# Editing a nanobody against a Sutterella thioredoxin family protein

The starting design is a nanobody that sets all three of its binding loops, the CDRs, against a mostly helical face of a thioredoxin family protein from Sutterella. Every structure and every shift in binding described here is a computational prediction, unchecked by experiment.

Target sequence: MSDSRAILELTRRIASGSPVFLFFSGSWCGACRAMKPLFLSAAKNHSARAEFAVADIEEATYLAADCGVSSLPAIVFFKGGEDVDMLAGRFAAGELEAFITRMLA

Starting nanobody: QVKLQESGGGLVQPGGSLRLSCASSVPLVDLAQIGWYRQAPGKQRELVAGIRLFNKIDYADSVKGRFTISRDDAKNTVFLQMNSLTTEDTAVYYCNAILVADRSGPQYWGQGTQVTVSS

Predicted structure:
């Protein structure tokens, strides 16, 4: 119930056109556990310009499918109600920063 | 719960047109998918056209160029404009929707509306 409401509300913000970086994760995903701290650290530095959110792929299955997420972890950027681009797999902090800077340019 | 109500079916001659409507009890933005399936006698139900999140649209190969799906968010309604109809399009057409938060397959179906194309 609460997880479903959170996904619904996030989807509504995305549909409204708000800029969102969405980190797709899964509890079984070791790479996700390793990459999530990098994502959250970057979020602190950029939160004034975009929303940064984390979603469990098992709770956001249709959202992930509609964005073309086929492997974890994945960060999808949304703007103007559309998925714009994705950073998939393991990444270094510099790769993540470059991705965020490019999406927000 | 999502309730879906179809309308616009009927009898039409080959080459003719029909416009189907599907009214949703919830805002379309809350749906991960909404669209149309059809089932002809003796055949499996098949996707005709659908709108996914972020206005991504899918069509069955057999209807591309002839059918157009569209939406009116203010009316919570999805439309299927069917042009250049042939007897092969005769089927019961069902509206189908999936809530964005659902974890498994299609959750909600309309009652269906009959489309009959005959000379």

Residues are numbered sequentially along each chain, without an antibody numbering scheme.

In CDR1, Val29 and Asp30 meet the target's Arg12, and Ala32 rests on its Tyr62. In CDR2, Arg52, Leu53 and Lys56 gather around the target's Asp66, while Phe54 lies in a largely hydrophobic patch nearby. In CDR3, Ile98 and Gly105 also contact the target's Tyr62, Val100 and Ala101 lie along its N-terminal helix, and Arg103 pairs with its Glu59.

## 1. G105D

What happens when G105D puts an acidic side chain on a CDR3 glycine? The design is expected to be a weaker binder. Gly105 hydrogen-bonds to the target's Tyr62 through its backbone. Asp105 also bonds to that tyrosine, but the binder's Val100 loses contact with the target's Leu8. Glycine's flexibility may help the loop settle, and it stays.

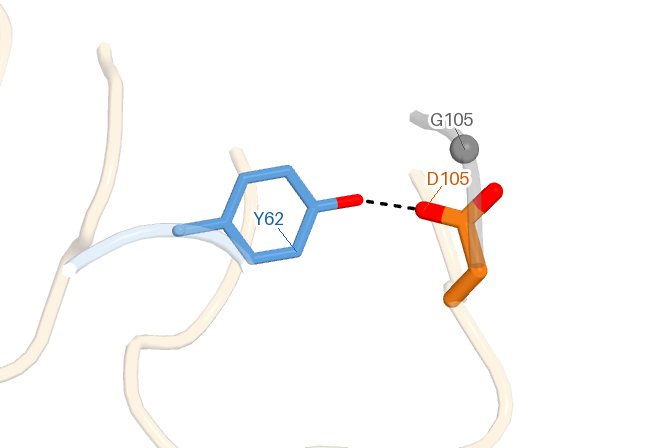
G105D beside the target's Tyr62, with the old binder laid onto the new pose, the old residue in gray, the new in orange and target residues in blue. Only one of the repeated predictions is pictured each time, with dashes for its possible hydrogen bonds; the text follows the consensus of the predictions, so the two can differ.

## 2. F54Y and A101I

How does the nanobody fare with F54Y in CDR2 and A101I in CDR3 together? It is a far poorer predicted binder. Before the edits, Phe54 nestles against the target's Ile14, Leu63, Phe78 and Gly81, and Ala101 touches its Ser4. Afterward the complex cannot be modelled reliably, and this trial alone cannot divide the blame.

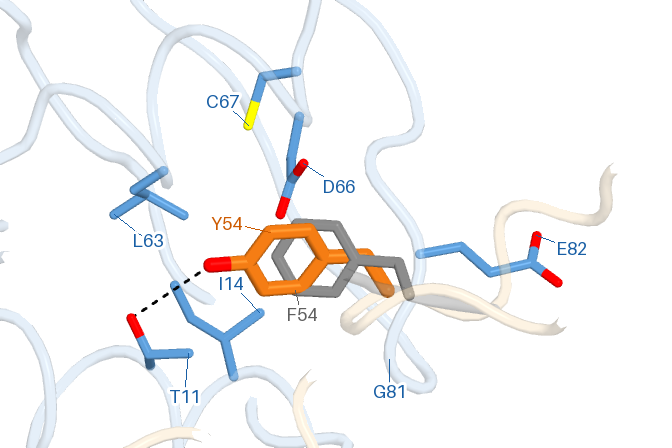
F54Y among target residues including Ile14, Leu63 and Gly81.

## 3. V100A

Does it matter if V100A shortens a side chain in CDR3? Yes, the result is inferior by the score. Val100 sits against the target's Leu8 and Thr11, whereas alanine only grazes these and its Ile7 and Tyr62. The binder's Ala101 and Arg103 pick up contacts with the target's Leu8 and Glu58, respectively, but Arg103 loses its salt bridge to Glu59. Valine probably supplies the bulk needed to fit against the helix.

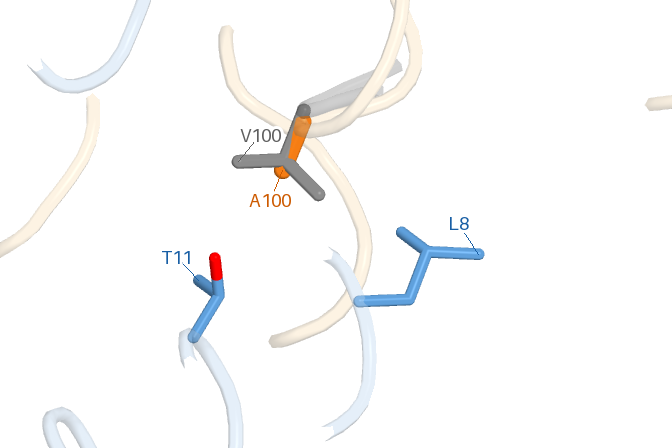
V100A facing the target's Leu8 and Thr11.

## 4. A101L

What about enlarging the next residue with A101L? A weaker binder is expected. Alanine fits against the target's Ser4, but the leucine variant has no dependable placement from which to read contacts. There may be little room for a large hydrophobic group at this end of the helix.

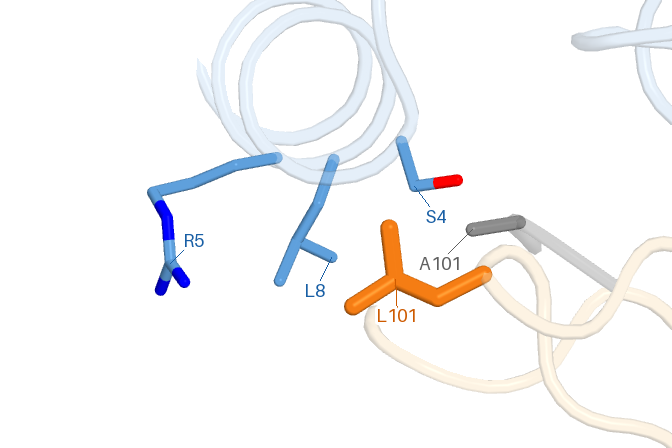
A101L near the target's Ser4, Arg5 and Leu8.

## 5. K56R

Can K56R exchange one positive residue for another in CDR2? The swap gives a poorer predicted binder. Like lysine, Arg56 hydrogen-bonds to the backbone of the target's Asp66 and forms a salt bridge with its Asp83. Elsewhere, the binder's Arg52 stops pressing against Asp66, while its Arg103 gains a salt bridge and other contacts with the target's Glu58. These mixed changes do not explain the decline.

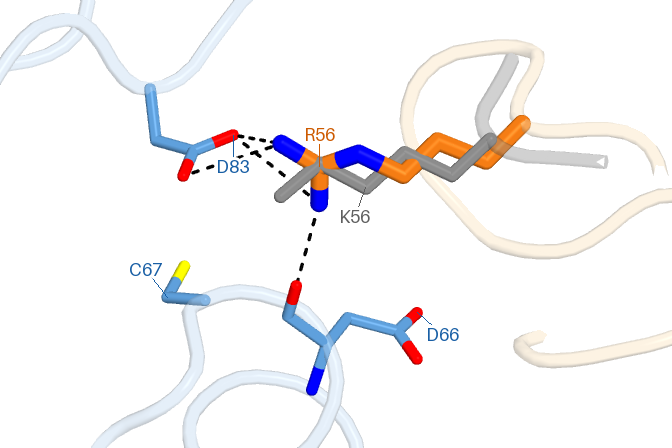
K56R with the target's Asp66, Cys67 and Asp83.

## 6. D30Y

What follows when D30Y trades a CDR1 charge for an aromatic ring? The design is far inferior by the score. Asp30 leans on the target's Leu8 and forms a salt bridge with its Arg12. With tyrosine, no trustworthy arrangement emerges. Losing the charge pair is a plausible cause, though added bulk could also matter.

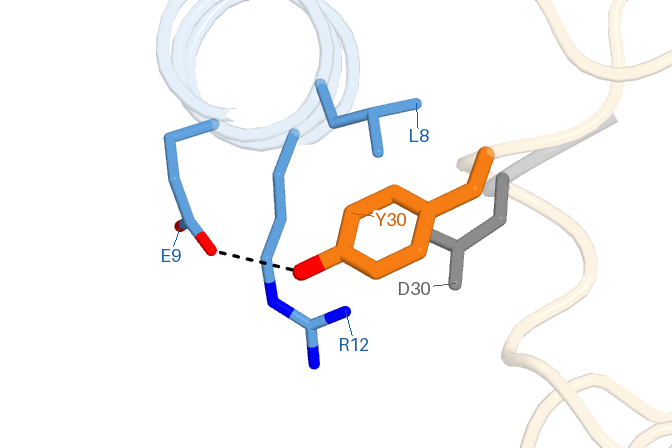
D30Y beside the target's Leu8, Glu9 and Arg12.

## 7. F54Y

What does F54Y do on its own? It is expected to make a much weaker binder, so it could account for trial 2 without help from A101I. The model again cannot place the nanobody with confidence. Tyrosine adds only a hydroxyl, which may be hard to accommodate where phenylalanine meets the target's nonpolar Ile14, Leu63 and Phe78.

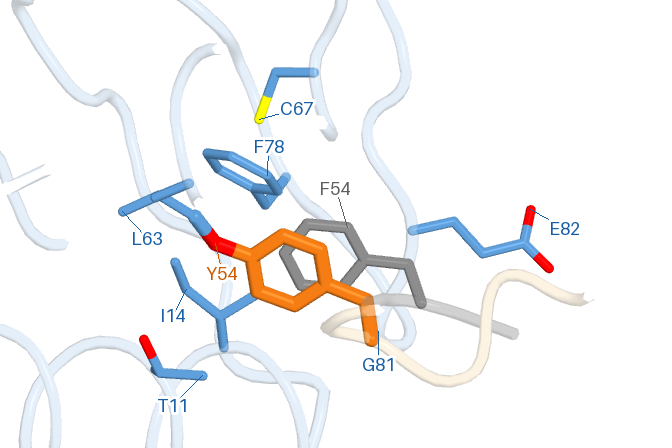
F54Y with surrounding target residues, including Ile14, Leu63 and Phe78.

## 8. S104L

Does a hydrophobic side chain in CDR3, introduced by S104L, make a difference? Predicted binding is about the same. Ser104 only brushes the target's Tyr62, and leucine finds no lasting partner, which suggests a position outside the working interface. The starting nanobody remains the best design so far.

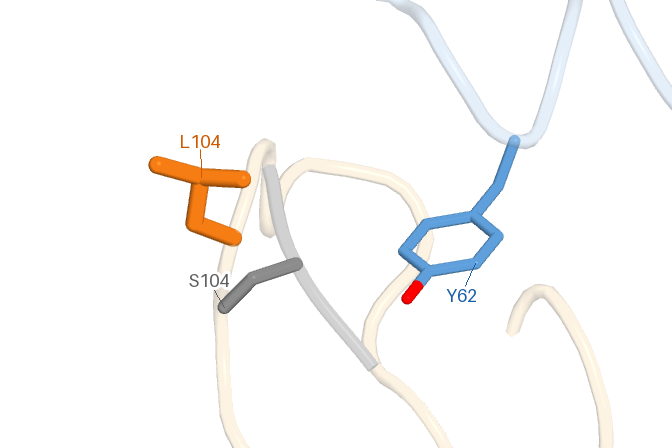
S104L shown with the target's Tyr62.

## 9. D30T

How does a small polar residue do in CDR1, with D30T? This is a far poorer predicted binder, and its position on the target is uncertain. Threonine is close to aspartate in size but cannot form the salt bridge to the target's Arg12. Since small and large neutral replacements both fare badly, the negative charge is probably what matters.

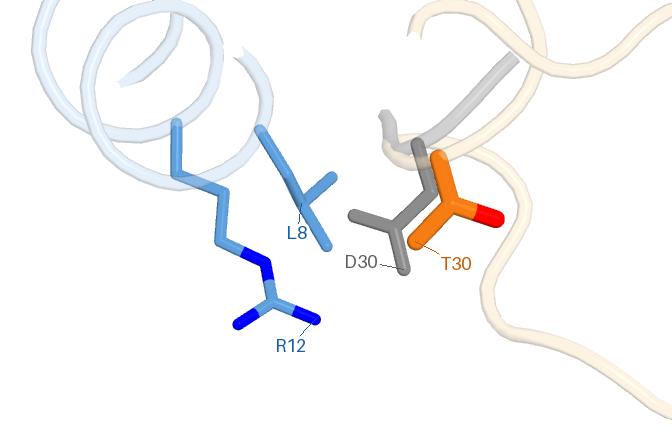
D30T next to the target's Leu8 and Arg12.

## 10. A32P and F54L

What comes of pairing A32P in CDR1 with F54L in CDR2? The combination is inferior by the score. Ala32 normally touches the target's Tyr62 and Phe54 its hydrophobic patch, but the new complex is too uncertain to describe. Proline could strain the loop, or leucine could fit the patch less well. Neither edit is tested alone, so the cause stays open.

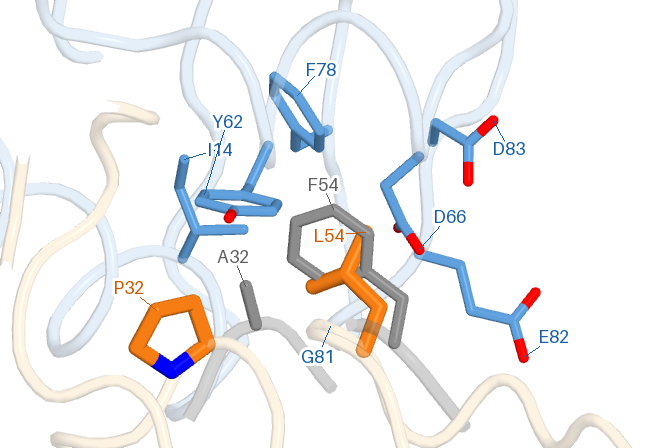
F54L and A32P with target residues including Ile14, Tyr62 and Phe78.

## 11. L53M

How does CDR2 respond when L53M brings in a longer, more flexible side chain? The design is roughly level by the score and is not carried forward. Methionine keeps leucine's contacts with the target's Leu63 and Asp66, including the hydrogen bond from the binder's backbone to Asp66. It also reaches the target's Thr11, while the binder's Phe54 slips away from the target's Gly81. Either nonpolar side chain seems to serve.

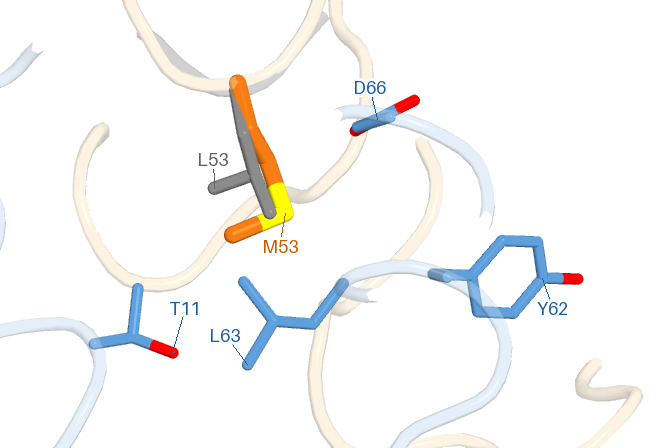
L53M among the target's Thr11, Tyr62, Leu63 and Asp66.

## 12. A32L

What does extra bulk from A32L do in CDR1? The nanobody is expected to be a weaker binder. Leucine still meets the target's Tyr62, and the binder's Val29 now reaches the target's Ala15. However, the binder's Arg52, Leu53 and Ile98 lose their close fit against the target's Asp66, Leu63 and Tyr62, respectively. The larger side chain may be propping the neighboring loops away from the surface.

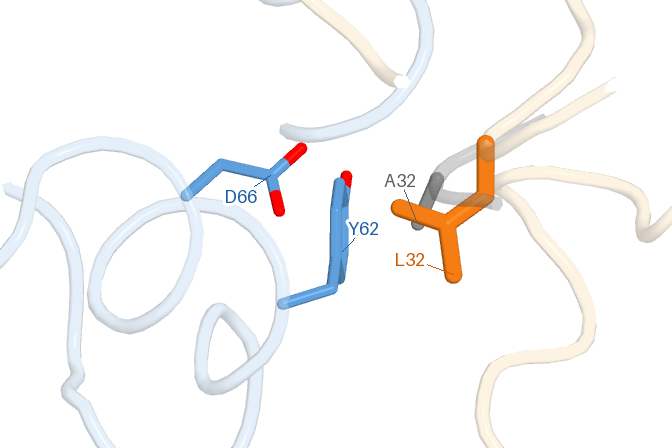
A32L beside the target's Tyr62 and Asp66.

## 13. A101S and R103H

What happens when CDR3 takes A101S and R103H at once? The result is a better predicted binder and becomes the best design so far, with both edits carried forward. Serine touches the target's Ser4 just as alanine does. Histidine stays against the target's Glu59 but lacks arginine's salt bridge, and the binder's Phe54 loses contact with the target's Gly81. These contacts neither explain the gain nor show which edit supplies it.

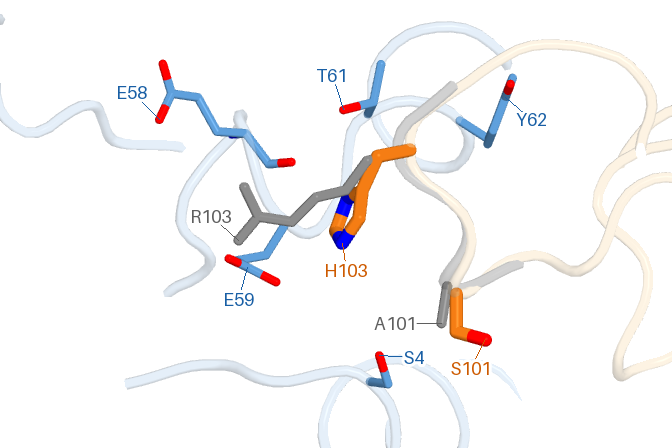
R103H and A101S with target residues including Ser4, Glu58 and Glu59.

## 14. H103R

What if H103R restores arginine while Ser101 stays? Predicted binding hardly changes, and His103 is retained. Both residues lie against the target's Glu59, and Arg103 also hydrogen-bonds through its backbone to the target's Thr61. This variant differs from the start only by A101S, which points to serine as the main source of the preceding gain. A small polar group may suit the end of the target's helix.

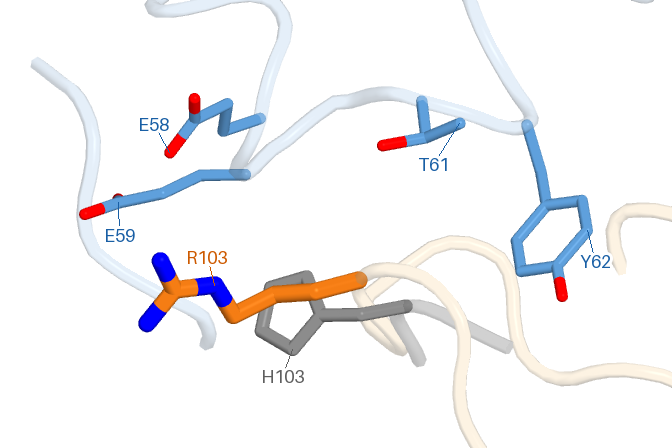
H103R near the target's Glu58, Glu59, Thr61 and Tyr62.

## 15. L53N

Can a polar residue of similar size stand in for leucine through L53N? The edit leaves the design far inferior by the score. In the best design so far, Leu53 touches the target's Thr11, Leu63 and Asp66. Asparagine keeps the backbone hydrogen bond to Asp66 and adds one from its side chain, but gives up Thr11 and Leu63. The binder's Lys56 also loses its bond to the Asp66 backbone. The new hydrogen bond apparently cannot replace the nonpolar contact that leucine or methionine provides.

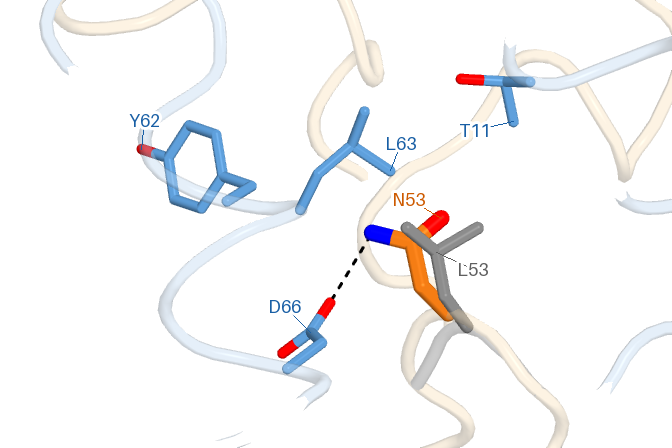
L53N with the target's Thr11, Tyr62, Leu63 and Asp66.

## 16. Q33R

What does Q33R do by adding a positive charge to CDR1? This design is expected to be a stronger binder and becomes the best design so far. Gln33 has no consistent contact with the target, whereas arginine lies against its Tyr62 and forms a salt bridge with its Asp66. The binder's Leu53 now reaches Tyr62 as well. Arginine's long chain and flat, charged tip seem well matched to an aromatic ring beside an acid.

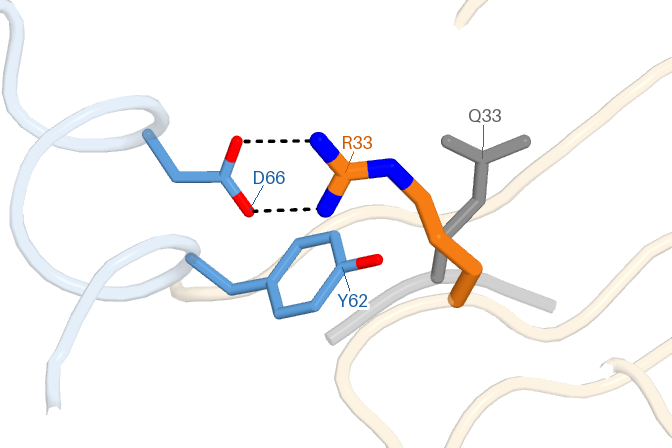
Q33R alongside the target's Tyr62 and Asp66.

## 17. F54M

What changes when F54M replaces the CDR2 ring with a flexible chain? The variant is a comparable predicted binder, and Phe54 stays. Methionine keeps contact with the target's Asp66 and Phe78, leaves its Ile14 and Leu63, and reaches its Cys67, Glu82 and Asp83. A ring therefore seems dispensable if another nonpolar side chain can find its own fit.

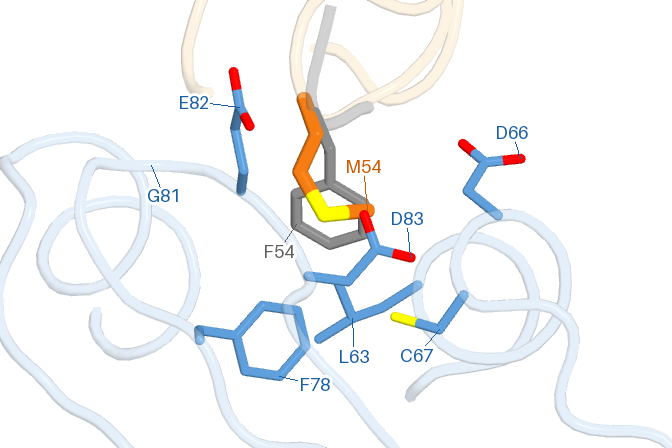
F54M among target residues including Asp66, Cys67, Phe78 and Asp83.

## 18. L99F

How does CDR3 take an aromatic ring from L99F? The design is about even by the score, so the edit is not kept. Leucine and phenylalanine both merely skim the target's Tyr62, so the ring appears to gain no useful surface.

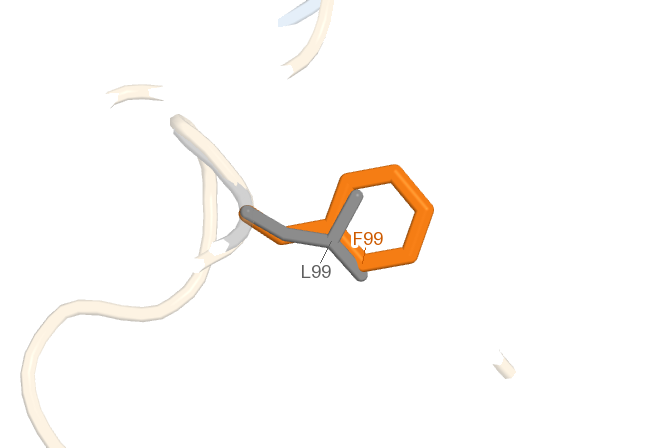
L99F, with no target residue close enough to be drawn.

## The resulting design

The best design overall comes from trial 16 and carries Q33R, A101S and R103H. It is expected to be a much stronger binder than the starting nanobody, although confidence in its modelled interface is moderate.

Final nanobody: QVKLQESGGGLVQPGGSLRLSCASSVPLVDLARIGWYRQAPGKQRELVAGIRLFNKIDYADSVKGRFTISRDDAKNTVFLQMNSLTTEDTAVYYCNAILVSDHSGPQYWGQGTQVTVSS

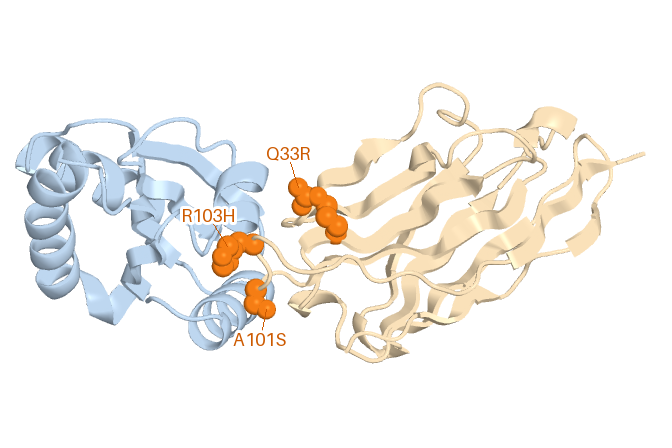
The whole final complex, with the target in pale blue, the binder in pale orange and side chains that differ from the start as orange spheres.

## What does this target want from a binder?

The predictions favor well-placed charges around a nonpolar center. On the binder, that means an acidic Asp30 facing the target's Arg12, basic Arg33 and Arg52 facing its Asp66, and Lys56 reaching its Asp83. Charge alone is no guarantee, since arginine at position 56 is inferior by the score.

At binder positions 53 and 54, they favor sizable hydrophobic side chains over the target's Leu63 and Phe78. Leucine and phenylalanine serve, and methionine does about as well at either one. Val100 covers the target's Leu8 and Thr11, while Ala32 and Ile98 meet its Tyr62. Small residues are preferred at binder positions 32, 101 and 105, with serine the best of those tried at 101. The single edits at 99, 103 and 104 make little difference.

The edits to avoid most are those that remove the charge at binder position 30, make position 53 polar or add a hydroxyl to Phe54. Trimming Val100, putting leucine at 32 or 101, or putting aspartate at 105 also weakens predicted binding.